# A nanobody interface on UPF0215 protein A3K78_06860

The surface covered by this nanobody, on UPF0215 protein A3K78_06860 from Candidatus Bathyarchaeota, is made largely of loops, bordered by strand residues and a helical face. It presents both acidic and aromatic side chains. All structures and outcomes here are computed, and no affinity measurement supports them.

Target sequence: MSLLSLVGVEDGSFEAFKPGQSTLLCAVLMIGDRVETLRLGRITVDGRDAMDVLLSMLVNTRCDAVILGGVSFAGFNVVDPHRLSDELGVPVIVSSGDRPDSASVLNALKTHFSDWEDRWTPIARLGDVYSVTTKTGSPPVFFEVVKESKAWAESVLRSSSSLTRIPEPVRVAGIVARGLTRSA

Starting nanobody: EVQLVESGGGLVRAGGSLRLSCAASLRSSDLRINAMGWFRQDPGKEREFVAAINWSDGSTSYPDSVKGRFTISKDNARNAVYLQMNNLKPEDTAVYYCAVKVRKGNSKLKTSYWGQGTQVTVSS

A model of the two together, with the target as the first chain:
């Protein structure tokens, strides 16, 4: 098993019911168990800026793949995994701890956002949801993959999960982003 | 999926107090409350944020217009929030709406639900 350079992406904490606030987006580059680079960006809760902020954070970053902790950051600020893959020239894995519920997401978007279709389009373009056991005795991780096979993504998720079922780059990015933005 | 029941509104003289209550009924066992809060709306104006409480750590948030006068609290067992409103002023007159953000399981996505509103009127 060769060491891969993997970017994990997660967002920070934010207050409920406070429109227009910002939080952090964190990208962590890891090779094996070693953190190599950490990037931070500020994104708007329920905004439309997460995609462009993430691209700016990853400019000139070389990696073998990006693993996203879901596609919705800071609420409904959506990152398009296909555009991300095209722009960076690498595979993108979208990972989550629970099976995605696309019907609930669509209903929430239609109820709360006049631009719901623009936010939904990247989500609708994602293909099949797969699952993989990354840690014996833990629940499976659910994922979609862009620009690589199911089997390849399973291997990446298994080899990048260490302390928990969550891939280490995503776990570390989440710790950093939430630690820096927790108000209490 | 979620129903909110508000109570406690009414008429009160300036300087007085009211306590609003709101209970959430969750129709599915996999729903989790993330936060609850209160908004208010004057006729012809946009809805204004009044108070929120985070369900996990109990942290609260208030705008300057009510800070020090209003206190939000929660009852985890009842899935309820309360808004204690002290030193009420005529400008606090509004319809007060309860809100809840819920999520399914460990999803990062949260959906908001709103109550029907309860009238608070502060007379001079």
């Amino acid at each position: 098993m060769s060491l891969l350079s993997l970017v994990g992406v997660e967002d920070g904490s934010f207050e409920a019911f406070k429109p227009g606030q910002s939080t952090l987006l964190c990208a962590v580059l890891m090779i094996g168990d070693r953190v190599e680079t950490l990037r931070l960006g500020r994104i708007t809760v329920d905004g439309r800026d997460a995609m462009d902020v993430l691209l700016s954070m990853l400019v000139n970053t070389r990696c073998d793949a990006v693993i996203l902790g879901g596609v919705s950051f800071a609420g409904f600020n959506v990152v398009d995994p296909h555009r991300l893959s095209d722009e960076l020239g690498v595979p993108v894995i979208v990972s989550s701890g629970d099976r995605p519920d696309s019907a609930s997401v669509l209903n929430a978007l239609k109820t709360h956002f006049s631009d719901w279709e623009d936010r939904w389009t990247p989500i609708a373009r994602l293909g099949d949801v797969y699952s993989v056991t990354t840690k014996t005795g833990s629940p499976p991780v659910f994922f979609e993959v862009v620009k690589e096979s199911k089997a390849w993504a399973e291997s990446v998720l298994r080899s990048s999960s260490s302390l928990t079922r969550i891939p280490e780059p995503v776990r570390v990015a989440g710790i950093v982003a939430r630690g820096l933005t927790r108000s209490a | 999926e979620v129903q909110l029941v508000e109570s406690g509104g009414g008429l009160v003289r300036a300087g007085g107090s009211l306590r609003l209550s709101c209970a959430a009924s969750l129709r599915s066992s996999d729903l989790r409350i993330n936060a609850m809060g209160w908004f208010r709306q004057d006729p012809g104006k946009e809805r204004e944020f009044v108070a929120a409480i985070n369900w996990s750590d109990g942290s609260t948030s208030y705008p300057d217009s009510v800070k020090g006068r209003f206190t939000i609290s929660k009852d985890n067992a009842r899935n309820a929030v309360y808004l204690q409103m002290n030193n009420l002023k005529p400008e606090d007159t509004a319809v007060y709406y309860c809100a809840v953000k819920v999520r399914k399981g460990n999803s990062k996505l949260k959906t908001s639900y709103w109550g029907q509103g309860t009238q608070v009127t502060v007379s001079s």

Numbering runs sequentially along each chain, without an antibody scheme. Initially, binder F39, A99 and K101 pack against target F17. In CDR3, binder K108 forms salt bridges with target E10 and D11, and binder L109 rests on target S72, F76 and V105. Every replacement is made in the binder, and each variant is built from and compared with the baseline, the best design up to that point.

## The CDR2 edge and the CDR3 loop

The first variant combines S61→I, where the CDR2 serine grazes target E15, with K101→R, where the CDR3 lysine packs on target F17. The predicted binding verdict is unfavorable. No reliable pose emerges. A broad guanidinium group may fit poorly beside the ring, although isoleucine could equally be responsible.

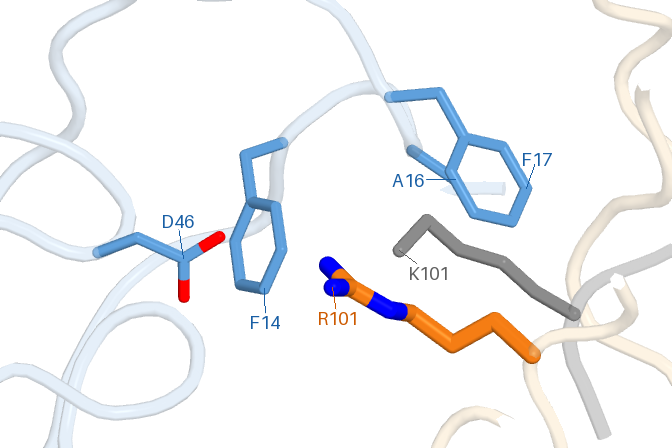
K101→R near target F14, A16, F17 and D46, with the old side chain gray, the new one orange and target residues blue. These views use one predicted model apiece and draw its polar contacts as dashes; the text counts only contacts that most of the models share.

Next come D57→I, S61→T, S107→K and L109→Q. The first three original residues lightly touch target R182 and A184, E15, and D98, respectively; the leucine packs on target S72, F76 and V105. Together they lower predicted affinity, and the binder's placement becomes uncertain. Polar glutamine plausibly suits the leucine's largely hydrophobic site poorly.

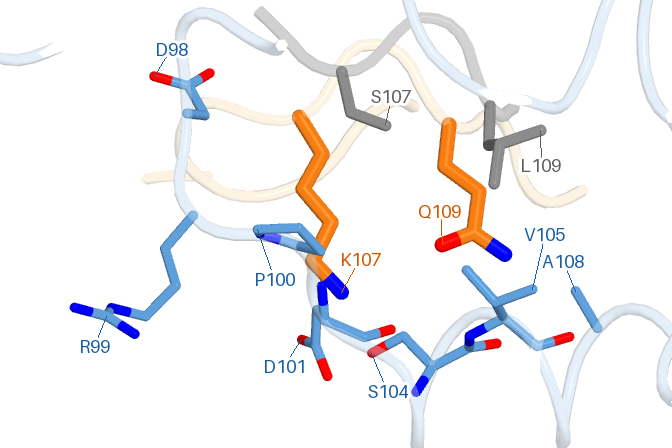
L109→Q and S107→K, overlaid on the earlier pose, near target D98, D101, S104 and V105.

G105→T and S112→D alter CDR3 residues that only brush target D98 and H112, respectively. Binding is expected to decrease relative to the baseline, with no dependable pose. Such light contacts explain little, although threonine may restrict a backbone conformation that glycine permits.

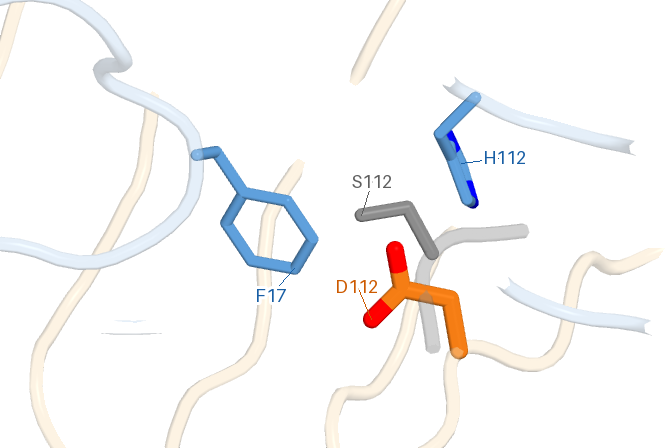
S112→D beside target F17 and H112.

Another variant joins S61→H, N106→H and T111→L. The serine grazes target E15, the asparagine makes a backbone hydrogen bond with target D98, and the threonine skims target A108 and H112. Introducing them increases predicted affinity, and this becomes the baseline. Binder H61 packs on and hydrogen-bonds to target E15, H106 retains the backbone bond, and L111 lightly touches target F76, S104 and A108. Binder S107 also gains a backbone bond to target D98. Histidine's reach and hydrogen-bonding ring may suit the glutamate, but its contribution is not isolated.

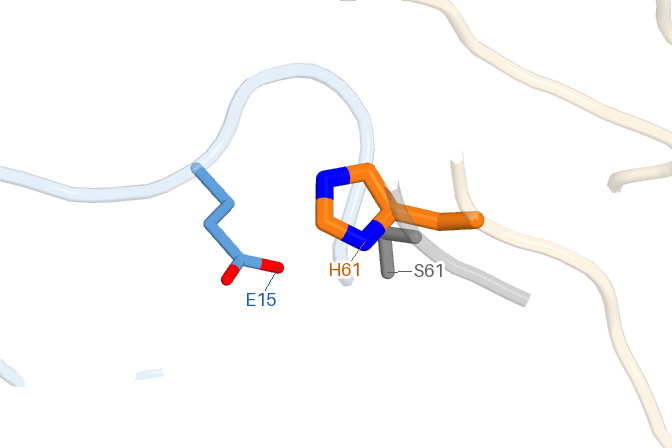
S61→H beside target E15.

## Around target F17, D98 and the acidic pair

G37→R and A52→S affect small residues that respectively graze and pack on target F17, while H106→Y changes the residue whose backbone bond engages target D98. The computed verdict is strongly unfavorable, and no credible pose remains. Arginine in place of glycine may crowd the space that the target ring occupies.

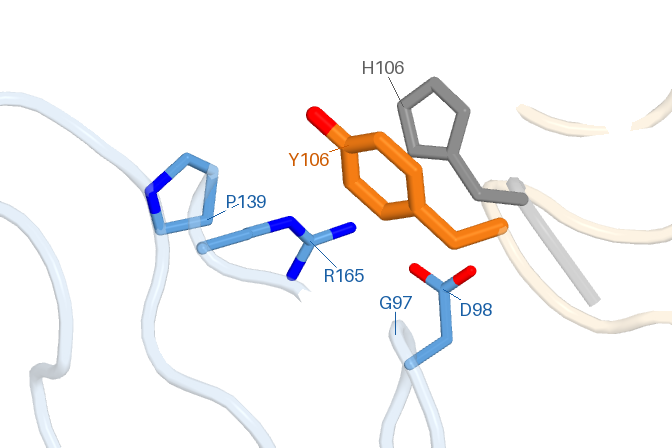
H106→Y, overlaid on the earlier pose, near target G97, D98, P139 and R165.

S107→V replaces the serine with a backbone bond to target D98, and S112→Q replaces the one brushing target H112. This pair sharply lowers predicted affinity and leaves the pose unresolved. The contacts offer no clear explanation, since a backbone bond need not depend on the side chain.

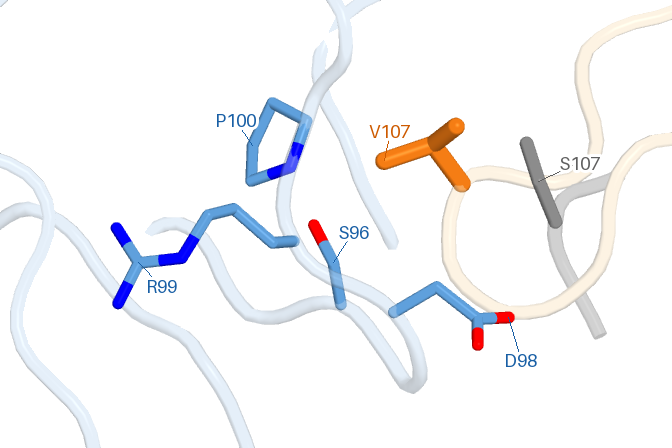
S107→V, overlaid on the earlier pose, near target S96, D98, R99 and P100.

K108→E accompanies L111→I and S112→E. The lysine bridges to target E10 and D11 and hydrogen-bonds to the backbone of target G69; the leucine skims target F76, S104 and A108, and the serine target H112. Binding is expected to fall far below the baseline. No trustworthy pose is found. Charge reversal is a likely cause, because glutamate would face the acidic residues that lysine complements.

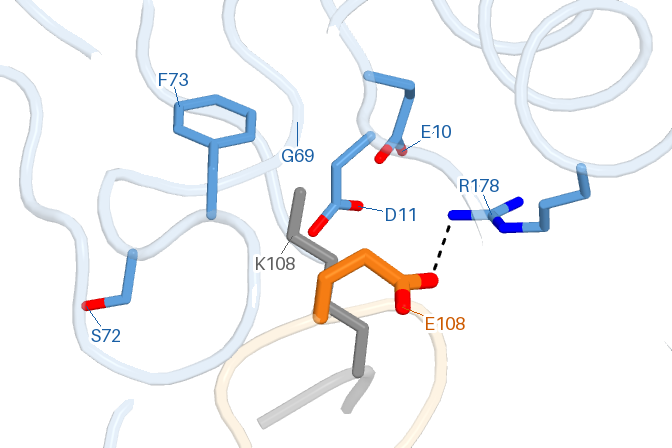
K108→E near target E10, D11, G69 and S72.

The following variant carries N54→R, K101→L, K104→R and K110→S. Binder K101 packs on target A16 and F17, while the others make glancing contacts: N54 with target A16, K104 with target D98 and D101, and K110 with target F14 and F76. These replacements raise predicted affinity and are all carried forward. Binder R54 forms a salt bridge with target E15, and L101 preserves the packing. R104 and S110 remain peripheral, and binder A52 loses its packing on target F17. The gain may reflect a new charge pair together with an uncharged side chain against a nonpolar patch.

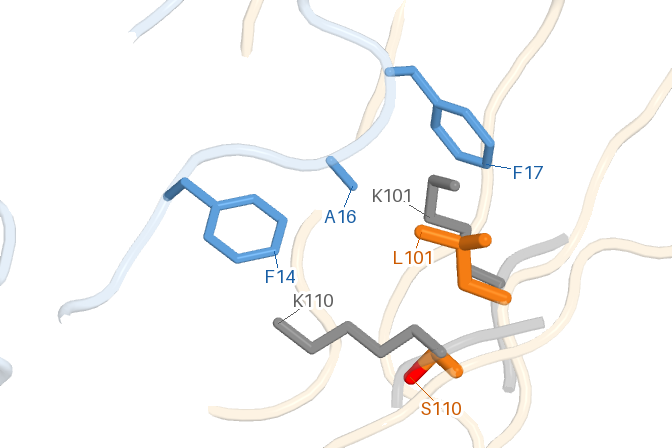
K101→L and K110→S near target F14, A16 and F17.

D57→S changes a CDR2 residue now without steady target contact, and S112→Q changes a serine now hydrogen-bonded to target H112. The modelled binding verdict is favorable, making this the baseline. Binder S57 still has no steady contact, but Q112 packs on target F17 and H112 and makes a backbone bond with the latter. Binder A52 regains its packing on target F17. Glutamine seems long enough to span both rings, although its earlier loss alongside S107→V suggests that context matters.

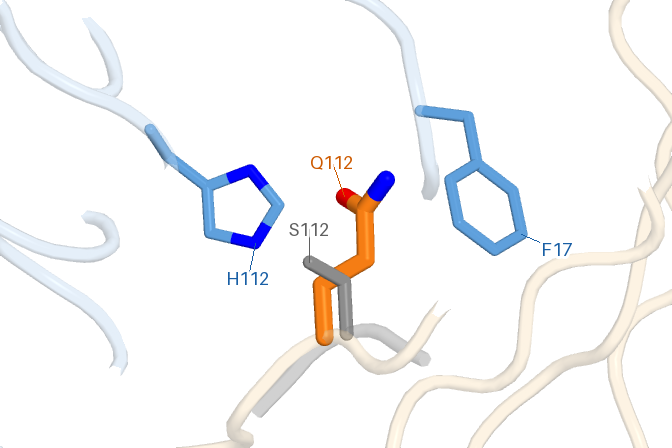
S112→Q beside target F17 and H112.

## Residues facing the target loops

A35→P in CDR1 is paired with G105→L in CDR3. The alanine lightly touches target A16 and F17, and the glycine target D98. The pair greatly reduces predicted affinity, and the binder cannot be placed reliably. Both replacements restrict the backbone, so altered loop shape is a plausible reason.

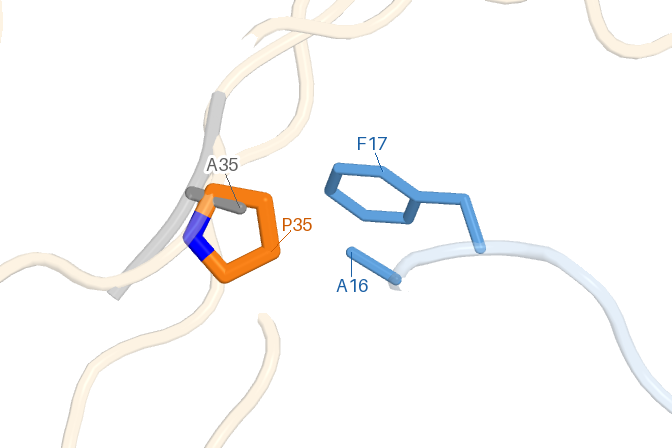
A35→P, overlaid on the earlier pose, near target A16 and F17.

L101→V shortens the side chain packed on target A16 and F17, while Y113→G removes a ring with no steady target contact. Binding is expected to drop steeply, and no convincing pose is obtained. Valine may fall short of the patch, or the tyrosine may support CDR3 from within the binder.

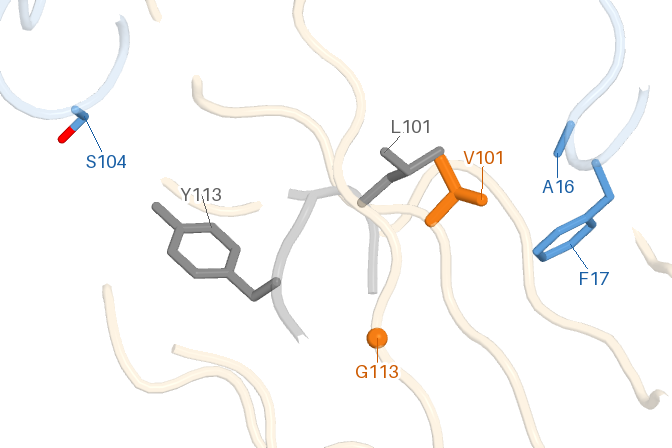
L101→V and Y113→G near target A16, F17 and S104.

N34→D alters a CDR1 residue without steady target contact, and S107→V again replaces the serine with a backbone bond to target D98. Introducing them improves predicted affinity, and both enter the baseline. Binder D34 makes no steady contact, whereas V107 packs on target D98 in place of the bond. Binder H106 gains packing on target G97, and L109 on target V105, suggesting a closer fit of the loop. Both replacements from the unfavorable S107→V and S112→Q pair are now present, so their effect apparently depends on the surrounding sequence.

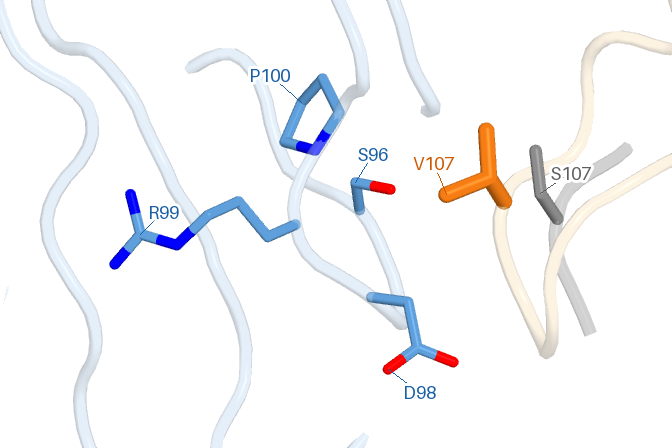
S107→V near target S96, D98, R99 and P100.

R54→L is combined with L101→F. The arginine now hydrogen-bonds to the backbone of target F14 and packs on target A16; the leucine packs on target A16 and F17. The predicted verdict on binding is heavily unfavorable, with no settled pose. Leucine cannot supply arginine's side-chain hydrogen bond, and phenylalanine may be too bulky at 101.

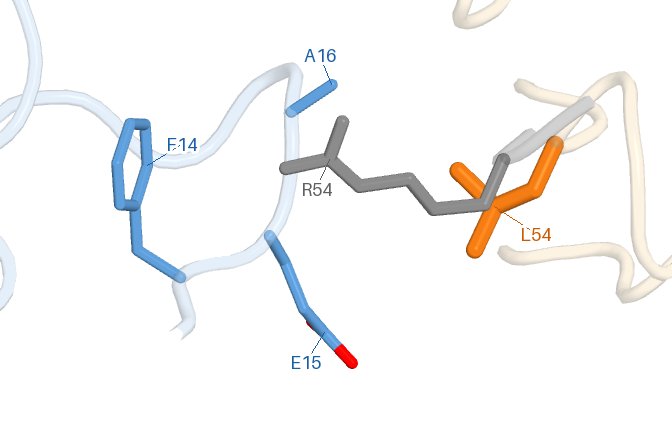
R54→L near target F14, E15 and A16.

## CDR3 between the loops and the helical face

V100→I, L101→I, K108→W and L109→E are applied together. Binder V100 grazes target F17, L101 packs on target A16 and F17, and L109 on target S72, G75, F76 and V105. Binder K108 bridges to target E10 and D11 and bonds to the backbone of target G69 and S72. The combination lowers predicted affinity markedly and yields no reliable pose. Tryptophan cannot form those salt bridges, and glutamate brings charge to a largely nonpolar site; either could account for the loss.

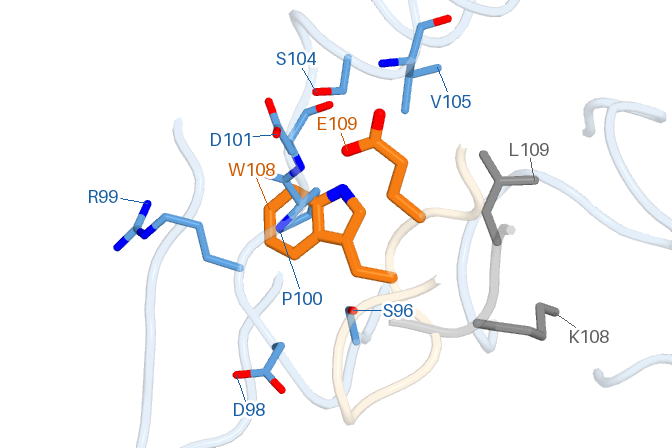
K108→W and L109→E, overlaid on the earlier pose, near target S96, D98, D101 and V105.

L101→K restores the original lysine where leucine meets target A16 and F17. Q112→A truncates the glutamine that packs on target F17 and H112 and has a backbone bond with the latter. Binding is expected to weaken greatly, and the pose is undetermined. Earlier baselines accommodated lysine, so the loss may owe something to removing glutamine's packing at the same time.

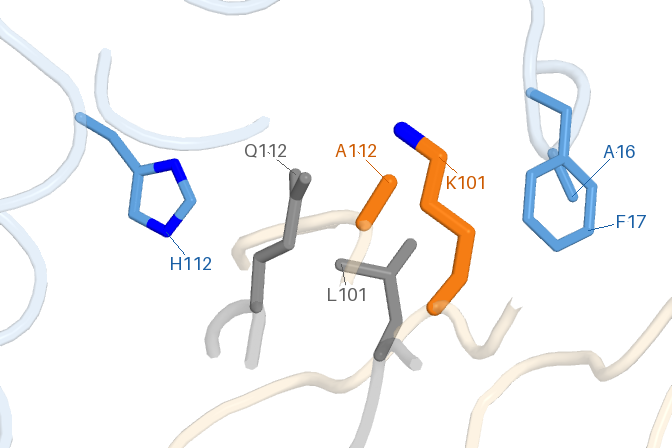
L101→K and Q112→A near target A16, F17 and H112.

G37→L, V107→H, L109→M and L111→I form another variant. The glycine grazes target F17, and the valine packs on target D98. Binder L109 lies on target S72, G75, F76 and V105, and L111 now packs on the helix at target S104, V105 and A108. Introducing these replacements cuts predicted affinity severely, leaving no dependable pose. Crowding at 37 is again possible, as is a poorer fit of the reshaped CDR3 side chains.

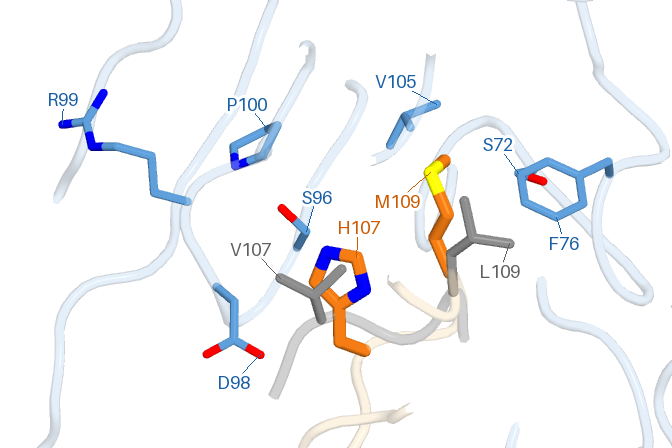
L109→M and V107→H near target S72, F76, D98 and V105.

A52→V, L109→V, S110→E and L111→V involve the alanine packed on target F17, the serine skimming target F76, and the same two leucines, which cover target F76 and the helix around V105. The computed binding verdict is very unfavorable, without a credible pose. Valine is hydrophobic but shorter than leucine and may leave gaps, while at 52 it may crowd the target ring.

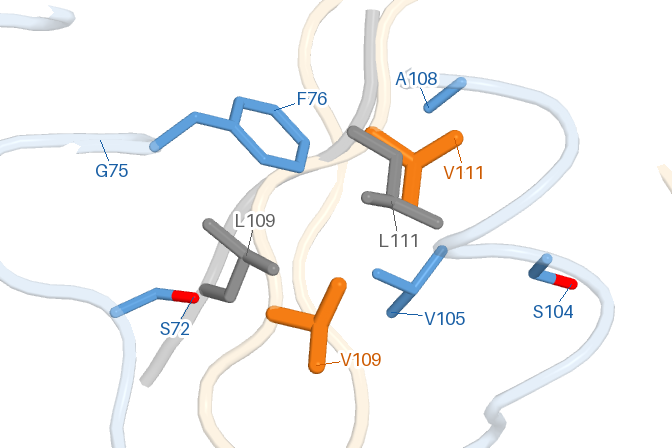
L109→V and L111→V, overlaid on the earlier pose, near target F76, S104, V105 and A108.

R54→G removes the side chain engaging target F14 and A16, and L111→T returns threonine to the position packed on target S104, V105 and A108. Predicted affinity falls far below the baseline, and the binder's placement is uncertain. Contacts are probably weakened on separate parts of the interface, though neither loss is tested alone.

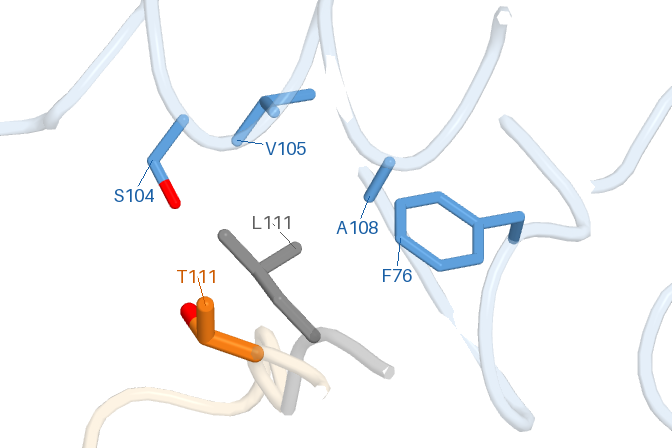
L111→T near target F76, S104, V105 and A108.

## The resulting interface

The best design is the baseline established by N34→D and S107→V. It also retains N54→R, D57→S, S61→H, K101→L, K104→R, N106→H, K110→S, T111→L and S112→Q. Its predicted binding is far better than that of the starting nanobody, although the modelled interface is only moderately confident.

Final nanobody: EVQLVESGGGLVRAGGSLRLSCAASLRSSDLRIDAMGWFRQDPGKEREFVAAIRWSSGSTHYPDSVKGRFTISKDNARNAVYLQMNNLKPEDTAVYYCAVLVRRGHVKLSLQYWGQGTQVTVSS

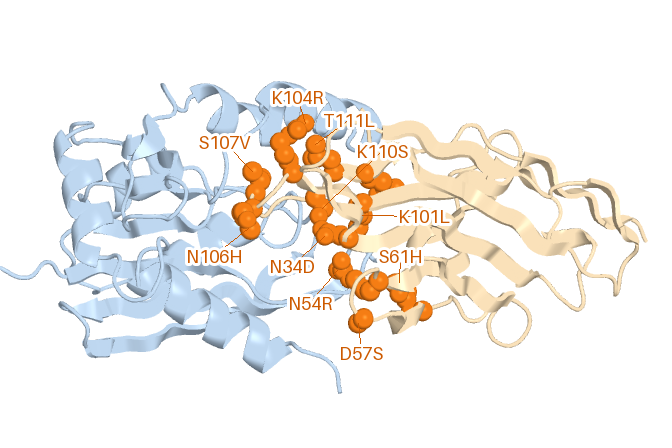
The final complex, with the target pale blue, the binder pale orange and side chains that differ from the start as orange spheres.

## What the target wants from a binder

Because replacements always come in groups, individual preferences remain inferences. The predictions favor a nonpolar pocket around target F17, lined by binder F39, F49, A52, A99 and L101. Binder Q112 extends this packing to target H112, which binder W114 also covers. In CDR2, arginine at 54 and histidine at 61 offer reach and hydrogen bonds to the target loop from F14 to A16.

In CDR3, the predictions favor lysine at 108 for target E10 and D11, and a basic residue at 104 for target D101. Binder H106 and V107 fit against target G97 and D98. Leucines at 109 and 111 cover target F76 and the adjoining helix, where shape appears to matter as well as hydrophobicity.

The models argue against removing the positive charge at 108, placing polar or charged groups at 109, shortening the leucines at 101, 109 and 111, or stripping the arginine from 54. They also disfavor variants that enlarge the glycines at 37 and 105 or put proline at 35.